# Antibody Fv substitutions against ribosomal protein uL29

The target was the large ribosomal subunit protein uL29 from Acidovorax sp.

Target sequence: MTKSAELRQKDVAGLEAEIKSLQKAHFGLRMQKATQQLGNTATLKATRRDIARAKTILAEKQAAK

Starting Fv, numbered sequentially along each chain: VH: EVQLVESGGGLVQPGRSLRLSCAASGFTSDDDYTHWARQVPGKGLEWVSGIWSYGIFAEYADSVKGRFAMSRDNAKNSLYLEMNSLRTEDTALYYCAKDFFFDTPDTVYYTSVWGQGTTVTVSS VL: DIQMTQSPSSLSASVGDRVTITCRASQSVIGFYSWYQQKPGKAPKLLINSVSTLQSGVPPWFSGSGSGTDFTLTISSLQPEDFATYYCQQLTFDSWTFGQGTKVEIK

Backbone model:
Amino acid sequence: MTKSAELRQKDVAGLEAEIKSLQKAHFGLRMQKATQQLGNTATLKATRRDIARAKTILAEKQAAK
Amino acid sequence: EVQLVESGGGLVQPGRSLRLSCAASGFTSDDDYTHWARQVPGKGLEWVSGIWSYGIFAEYADSVKGRFAMSRDNAKNSLYLEMNSLRTEDTALYYCAKDFFFDTPDTVYYTSVWGQGTTVTVSS
Amino acid sequence: DIQMTQSPSSLSASVGDRVTITCRASQSVIGFYSWYQQKPGKAPKLLINSVSTLQSGVPPWFSGSGSGTDFTLTISSLQPEDFATYYCQQLTFDSWTFGQGTKVEIK
């Protein structure tokens, strides 16, 4: 099942929880970068994209109300 | 230049409620953390609660969880702390503070701005 | 919750002294580690963030170091304006935690 398909199965509350989880993960990667412990910055970009995808789907569900 | 102004402090009885406000002026950001900290005179600093600019949910210290709630009014560039079921140990000077985060190719850092505080006294 | 333990809780020193304040986190977590200075009647002022990065306008005799759970603020030559209380602080995504403070007093 694709990431978008999994996200679209969630209700508004589930998407909000997923976005928070992704933002926390992104913060962790930023901290690793700040302490020079992050060897692969591609994960920063991937996590930003995942947040953007989840926010887009949340906005679609809120507009459908 | 960023300025933070707290207001809403006062004298209240135990069990009552009070709302603090933090009004920000100057620079705005989509990558900041705003928080409340408190200090009993002559004692150390204690974090109370905070919220990310991009966050939906605030976080709270265990000592206030379930009694205090943060809310945001983006139109007024303001944050609020709703303090319910107040106890004498909540008596303190309450500061609002904002941390602004910056990413460079090599690192991430932040800078911090504090208000002057507003006093809350919970006493019979 | 993560605990930040500062040592010492207070110290007396003379102008020109080298002062070292330590801070220990109860767990090793990735977060921003900072030092604040507070003078009586004033709001705290950020001195150092990210373990060792001096804030703009902070004098060069302040420095920070550390890793893991152990962090140090050093004042290499104490000046009259440096008598204050110092706090270490950790910021994670979910919390902001201060040490209990170290009061630096004139001897």
């Amino acid at each position: 099942m694709t990431k978008s398909a999994e996200l679209r199965q969630k209700d508004v509350a589930g998407l909000e929880a997923e976005i928070k989880s992704l933002q926390k993960a992104h913060f962790g990667l930023r901290m690793q970068k700040a302490t020079q412990q992050l060897g692969n910055t591609a994960t920063l970009k991937a996590t930003r994209r995942d947040i953007a995808r989840a926010k887009t789907i949340l906005a679609e569900k809120q507009a459908a109300k | 230049e960023v300025q933070l102004v707290e207001s809403g402090g006062g004298l209240v009885q135990p069990g009552r409620s009070l709302r603090l406000s933090c009004a920000a002026s100057g620079f705005t950001s989509d990558d900041d953390y705003t928080h409340w900290a408190r200090q009993v005179p002559g004692k150390g600093l204690e974090w109370v609660s905070g919220i990310w600019s991009y966050g939906i949910f605030a976080e709270y210290a265990d000592s206030v969880k379930g009694r205090f709630a943060m809310s945001r009014d983006n139109a007024k560039n303001s944050l609020y702390l709703e303090m319910n079921s107040l106890r004498t140990e909540d008596t303190a000077l309450y500061y609002c503070a904002k941390d602004f985060f910056f990413d460079t190719p090599d690192t991430v850092y932040y800078t911090s701005v504090w208000g002057q505080g507003t006093t809350v006294t919970v006493s019979s | 919750d993560i605990q930040m333990t500062q040592s010492p809780s207070s110290l007396s020193a003379s102008v020109g002294d080298r002062v070292t304040i330590t801070c220990r986190a109860s767990q090793s977590v990735i977060g921003f580690y900072s030092w604040y200075q507070q003078k009586p009647g004033k709001a705290p002022k950020l001195l150092i963030n990210s373990v060792s990065t001096l804030q703009s306008g902070v004098p060069p005799w302040f420095s920070g170091s550390g890793s893991g759970t152990d962090f140090t603020l050093t004042i290499s030559s104490l000046q009259p304006e440096d008598f204050a209380t110092y706090y270490c602080q950790q910021l994670t995504f979910d919390s902001w935690t201060f040490g209990q403070g170290t009061k630096v007093e004139i001897k």

All structures and binding effects here are model predictions, not experimental findings.

## Trial 1: VH I56K and VH T107M

VH I56K with VH T107M weakened predicted binding, so the starting design remained the incumbent. In CDR-H2, Ile56 had rested against target Glu16, and lysine turned that contact into a salt bridge. In CDR-H3, Met107 only grazed target Lys33 and Ala34, as threonine had. An exposed salt bridge often gains little because both charges must shed water, but either substitution could have caused the decline.

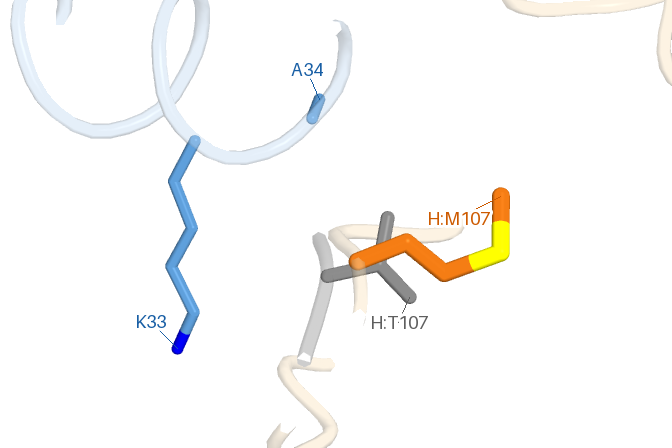
VH T107M beside target Lys33 and Ala34, with the old side chain gray, the new one orange and target residues blue. These views use one predicted model apiece and draw its polar contacts as dashes; some don't hold up in repeat predictions, and the text doesn't count them.

## Trial 2: VL F32I and VL F93L

VL F32I and VL F93L were evaluated together, and the result was a looser predicted binder than the incumbent. Phe32 in CDR-L1 had touched target Phe27 and Met31, whereas isoleucine kept only Met31. Phe93 in CDR-L3 had spanned target Lys20, Gln23, Lys24 and Phe27, whereas leucine reached only the last two. The smaller side chains apparently covered too little of the helix, despite new contacts from VH Phe57 and Phe101.

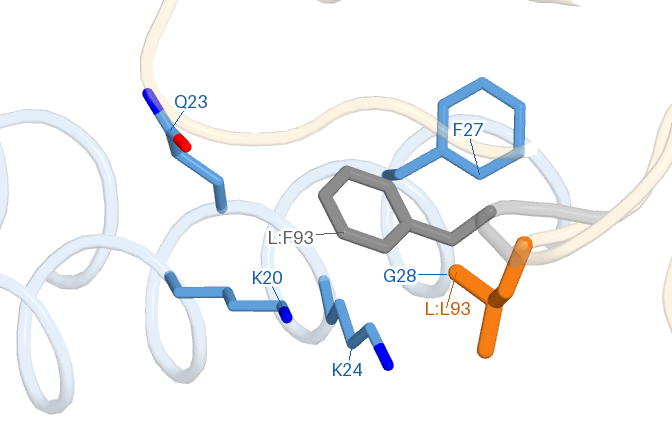
VL F93L with target Lys20, Gln23, Lys24, Phe27 and Gly28.

## Trial 3: VH T107D

VH T107D came out as probably looser than the incumbent. Like threonine, aspartate merely brushed target Lys33 and Ala34, and it formed no salt bridge with the lysine. VH Phe57 and Phe101 gained contacts, so the contacts did not explain the decline.

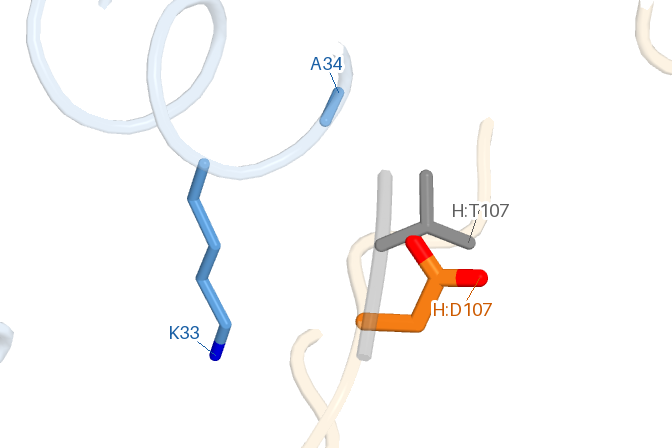
VH T107D with target Lys33 and Ala34.

## Trial 4: VH G55S and VL G31M

With VH G55S and VL G31M, the modelled hold on the target was tighter, and this design became the incumbent. Ser55 in CDR-H2 lost glycine's marginal contact with target Gln23. VL Met31 in CDR-L1 stayed at the fringe of target Met31 and also skimmed Thr35.

The clearer gains lay elsewhere: VH Phe57 met target Lys20, VH Phe101 met Phe27, and VL Thr92 met Met31. Replacing flexible glycines may have steadied the loops, though neither substitution could be credited alone.

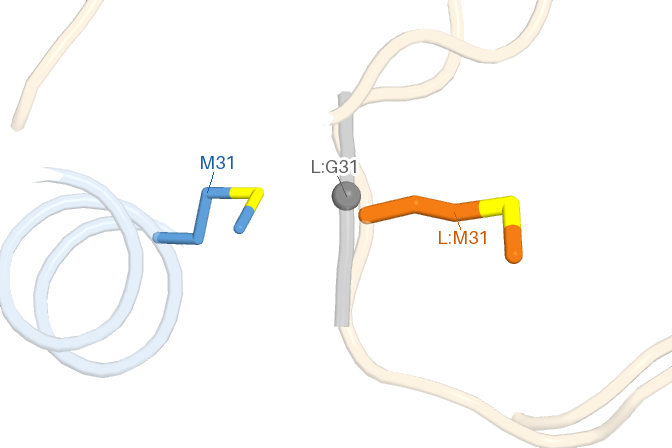
VL G31M beside target Met31.

## Trial 5: VH D31S and VL F93Y

The binder with VH D31S and VL F93Y was predicted to underperform the incumbent by a wide margin. Serine in CDR-H1 gave up Asp31's salt bridge to target Arg30. Tyr93 kept all four of phenylalanine's partners and added a hydrogen bond to target Gln23, but VH Ile56, VL Phe32 and VL Thr92 each lost a contact. The missing charge pair was a plausible cause, although the added hydroxyl could also have shifted the fit.

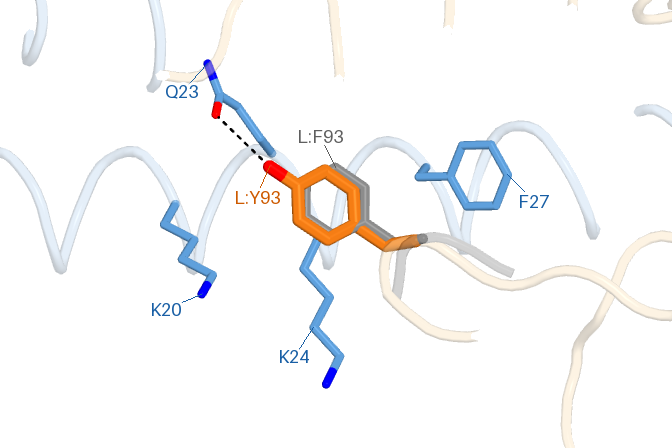
VL F93Y with target Lys20, Gln23, Lys24 and Phe27.

## Trial 6: VH D103I and VL I30L

VH D103I with VL I30L greatly weakened predicted binding. In CDR-H3, Asp103's salt bridge to target Arg30 gave way to nonpolar contact with Arg30 and Met31, and neighboring VH Thr104 lost its backbone hydrogen bond to Lys33. In CDR-L1, Ile30 had fitted against target Met31, Gln32 and Gln37, while leucine, branched differently, scarcely reached Met31. Both charge pairing and shape probably suffered.

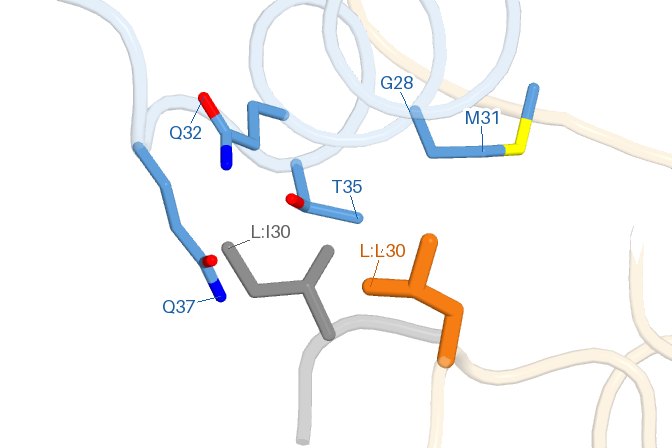
VL I30L with target Gly28, Met31, Gln32, Thr35 and Gln37.

## Trial 7: VH F100Y

VH F100Y gave a binder predicted to be about as tight as the incumbent, and it was not kept. Neither ring at this CDR-H3 position engaged the target consistently, so the hydroxyl presumably had little to affect.

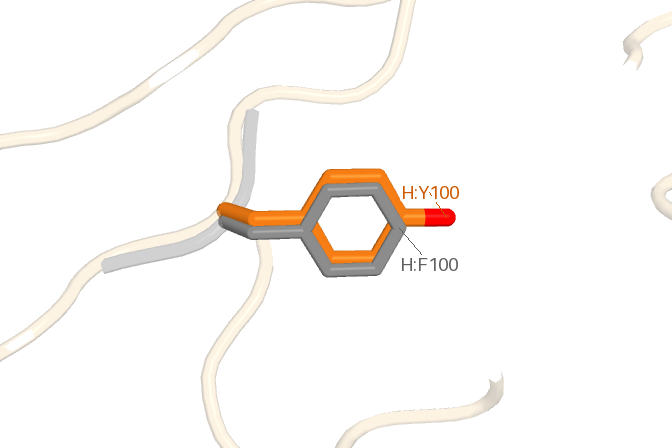
VH F100Y, with no target residue close enough to draw.

## Trial 8: VH T107R

VH T107R registered as probably looser than the incumbent. Arginine grazed only target Lys33, and VL Thr92 lost contact with target Met31. Since both charges had now fared worse here, simple repulsion was an incomplete explanation. Small, β-branched threonine may instead have supported the shape of CDR-H3.

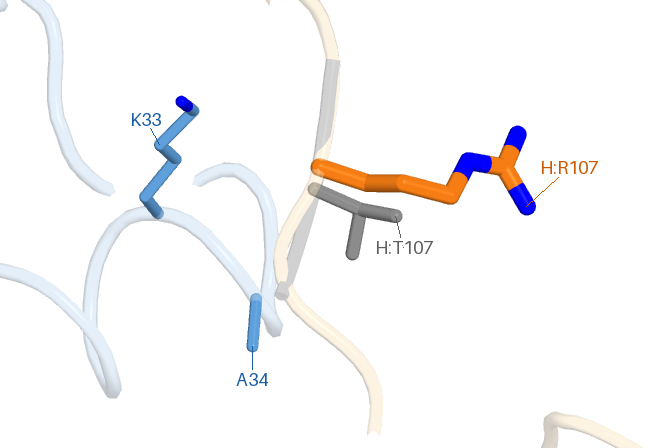
VH T107R with target Lys33 and Ala34.

## Trial 9: VH T107L and VL F93D

The computed hold with VH T107L and VL F93D was far looser. Leu107 only brushed target Lys33. Asp93 made a salt bridge to target Lys24 and still touched Phe27, but let go of Lys20 and Gln23. VH Phe101, VL Ile30 and VL Thr92 also lost contacts, while VH Asp30 paired with target Arg48. The new charge pairs seemed a poor exchange for a broad ring, although replacing Thr107 may have contributed.

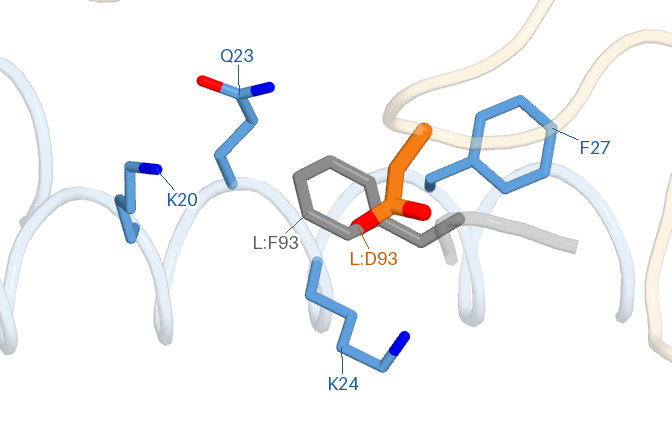
VL F93D with target Lys20, Gln23, Lys24 and Phe27.

## Trial 10: VL T53S

The binder with VL T53S roughly matched the incumbent in predicted affinity and was set aside. This CDR-L2 position had no lasting target contact with either residue, which likely made the methyl group dispensable.

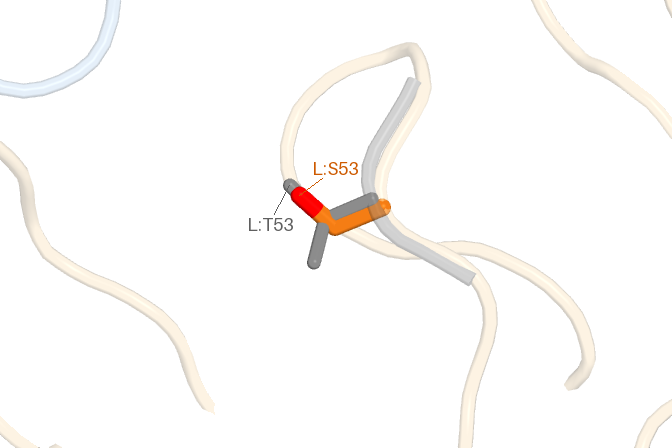
VL T53S, with no target residue near enough to show.

## Trial 11: VH D103H

VH D103H sharply weakened predicted binding. Histidine still lay against target Arg30 but could not supply the negative charge for a salt bridge. VH Phe101, VL Ile30 and VL Thr92 lost contacts, and gains elsewhere, including VH Asp30 pairing with target Arg48, did not compensate. This single substitution supported what trial 6 had suggested: position 103 needed its carboxylate, and mere contact with the arginine was insufficient.

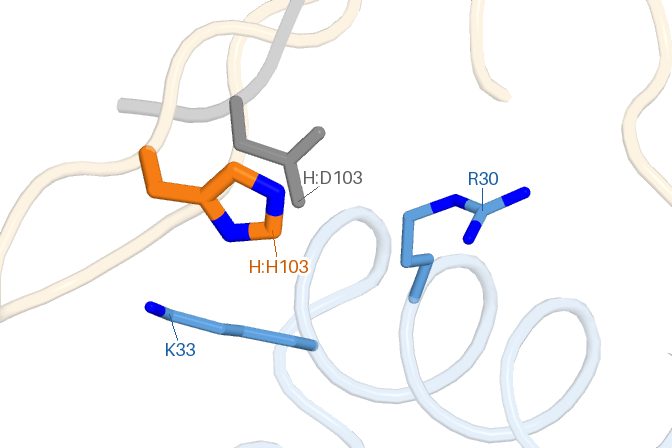
VH D103H with target Arg30 and Lys33.

## Trial 12: VH D99I and VL W96A

Evaluating VH D99I with VL W96A yielded a tighter predicted binder, which became the incumbent. Neither position, in CDR-H3 and CDR-L3 respectively, held a persistent target contact before or after. VH Tyr54 gained a backbone hydrogen bond to target Gln23, and VL Thr92 lost its contact with target Met31. Removing a charge and a bulky ring may have let the loops settle differently, but the contacts offered little explanation and the two effects could not be separated.

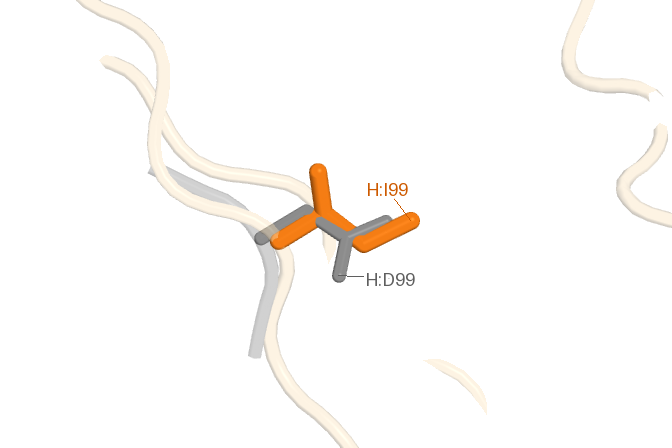
VH D99I, with no target residue within drawing range.

## Trial 13: VH Y54L and VL L91D

VH Y54L with VL L91D was predicted to be far looser than the incumbent. Tyr54 in CDR-H2 had both leaned on target Gln23 and made a backbone hydrogen bond to it, whereas leucine only skimmed target Lys55. In CDR-L3, aspartate largely gave up Leu91's contact with target Phe27, placing a charge near a nonpolar ring. VH Asp103 also lost a salt bridge that it made to target Lys33 in the incumbent. Either substitution could have been costly.

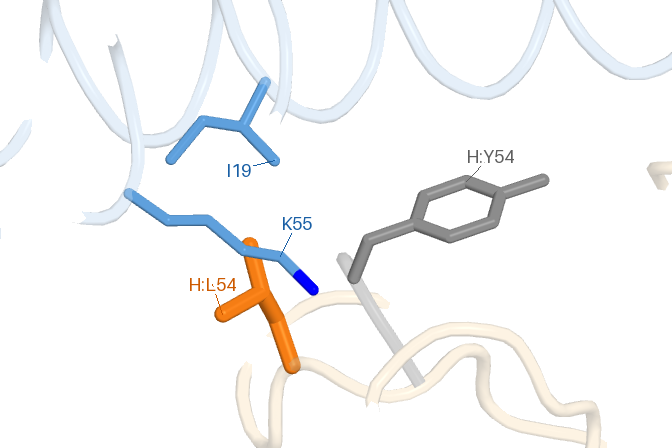
VH Y54L with target Ile19 and Lys55, the old binder laid onto the new pose.

## Trial 14: VH Y54D and VH F57I

VH Y54D and VH F57I left the modelled hold much looser. Asp54 hydrogen-bonded to target Gln23 and formed a salt bridge with Lys55, but lacked tyrosine's packing. Ile57 abandoned phenylalanine's contacts with target Glu16 and Lys20. VH Ile56 also lost Glu16, VH Phe101 traded Phe27 for Arg30, and VH Asp103 lost its bridge to Lys33. The added polar bonds apparently could not replace two aromatic rings in CDR-H2.

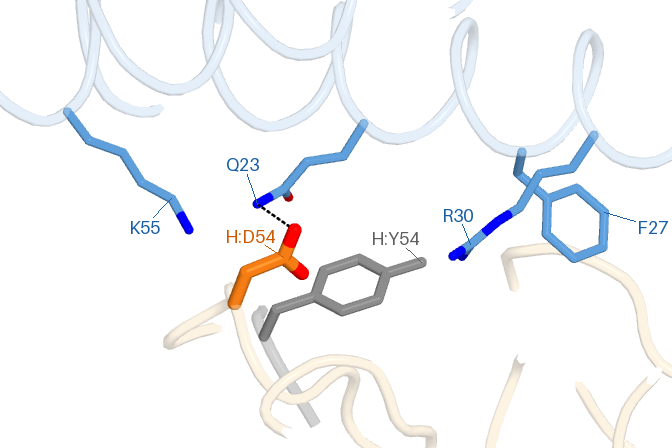
VH Y54D with target Gln23, Phe27, Arg30 and Lys55.

## Trial 15: VH W52F

The binder with VH W52F was predicted to outbind the incumbent and replaced it. Both rings at this CDR-H2 position sat against target Phe27, and no other contact changed. The smaller ring may have fitted more comfortably among the binder residues surrounding Phe27, though the contacts alone did not show why it helped.

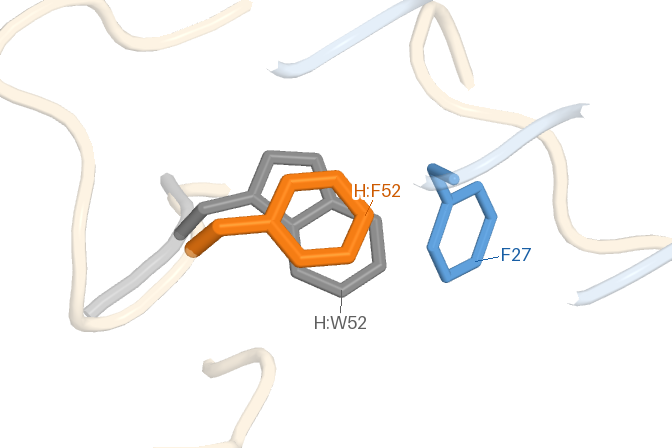
VH W52F with target Phe27.

## Trial 16: VL T92D

VL T92D had no appreciable effect on predicted binding and was not retained. Threonine in CDR-L3 had lightly touched target Phe27 and Met31, while aspartate lay more firmly against Met31 alone. Closer contact may have been offset by putting a charge beside a nonpolar side chain.

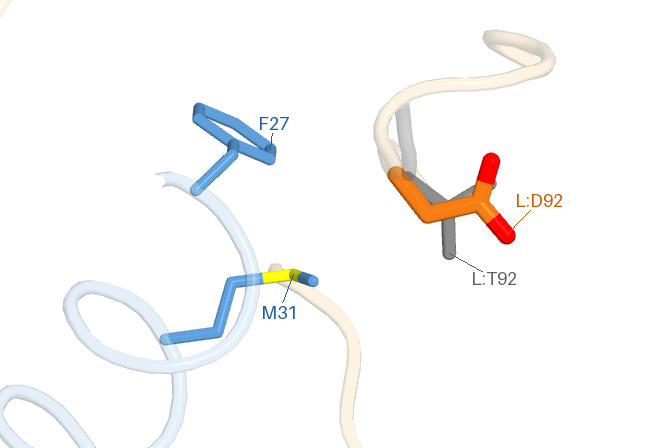
VL T92D with target Phe27 and Met31.

## The resulting design

The best design came from trial 15 and carried VH W52F, G55S and D99I with VL G31M and W96A. It was predicted to bind far better than the start, with a confidently modelled interface.

Final sequence: VH: EVQLVESGGGLVQPGRSLRLSCAASGFTSDDDYTHWARQVPGKGLEWVSGIFSYSIFAEYADSVKGRFAMSRDNAKNSLYLEMNSLRTEDTALYYCAKIFFFDTPDTVYYTSVWGQGTTVTVSS VL: DIQMTQSPSSLSASVGDRVTITCRASQSVIMFYSWYQQKPGKAPKLLINSVSTLQSGVPPWFSGSGSGTDFTLTISSLQPEDFATYYCQQLTFDSATFGQGTKVEIK

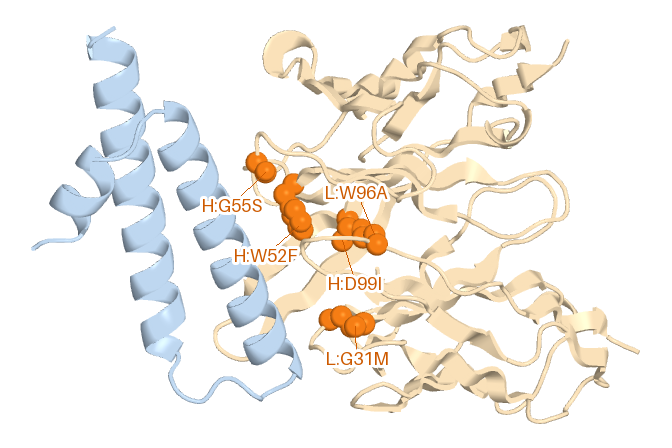
The final complex, with the target pale blue, the binder pale orange and side chains that differ from the start as orange spheres.

## What this target wanted from a binder

The predictions favored aromatic and nonpolar side chains along the target helix. Target Phe27 was surrounded by VH Phe52 and Phe101 and VL Phe32, Leu91 and Phe93, with phenylalanine preferred over tryptophan at VH 52. VL Ile30 and Phe32 covered target Met31, while VH Tyr54 met Gln23 and VH Ile56 and Phe57 lay against Glu16. Designs that shrank the rings at VH 54 or 57 or VL 32 or 93 all fared worse, though always with a second substitution present.

The favored design also answered the target's basic residues with acids: VH Asp103 for Arg30 and Lys33, VH Asp31 for Arg30, VH Glu59 for Lys20, and VL Asp94 for Lys24. Asp103 had the strongest support, while Glu59 and Asp94 were never varied.

The predictions argued against removing the acids at target Arg30, trading packing for new salt bridges, or replacing VH Thr107. Apart from VH W52F, the modelled gains came from paired substitutions at or beyond the edge of the interface, which left its central contacts in place.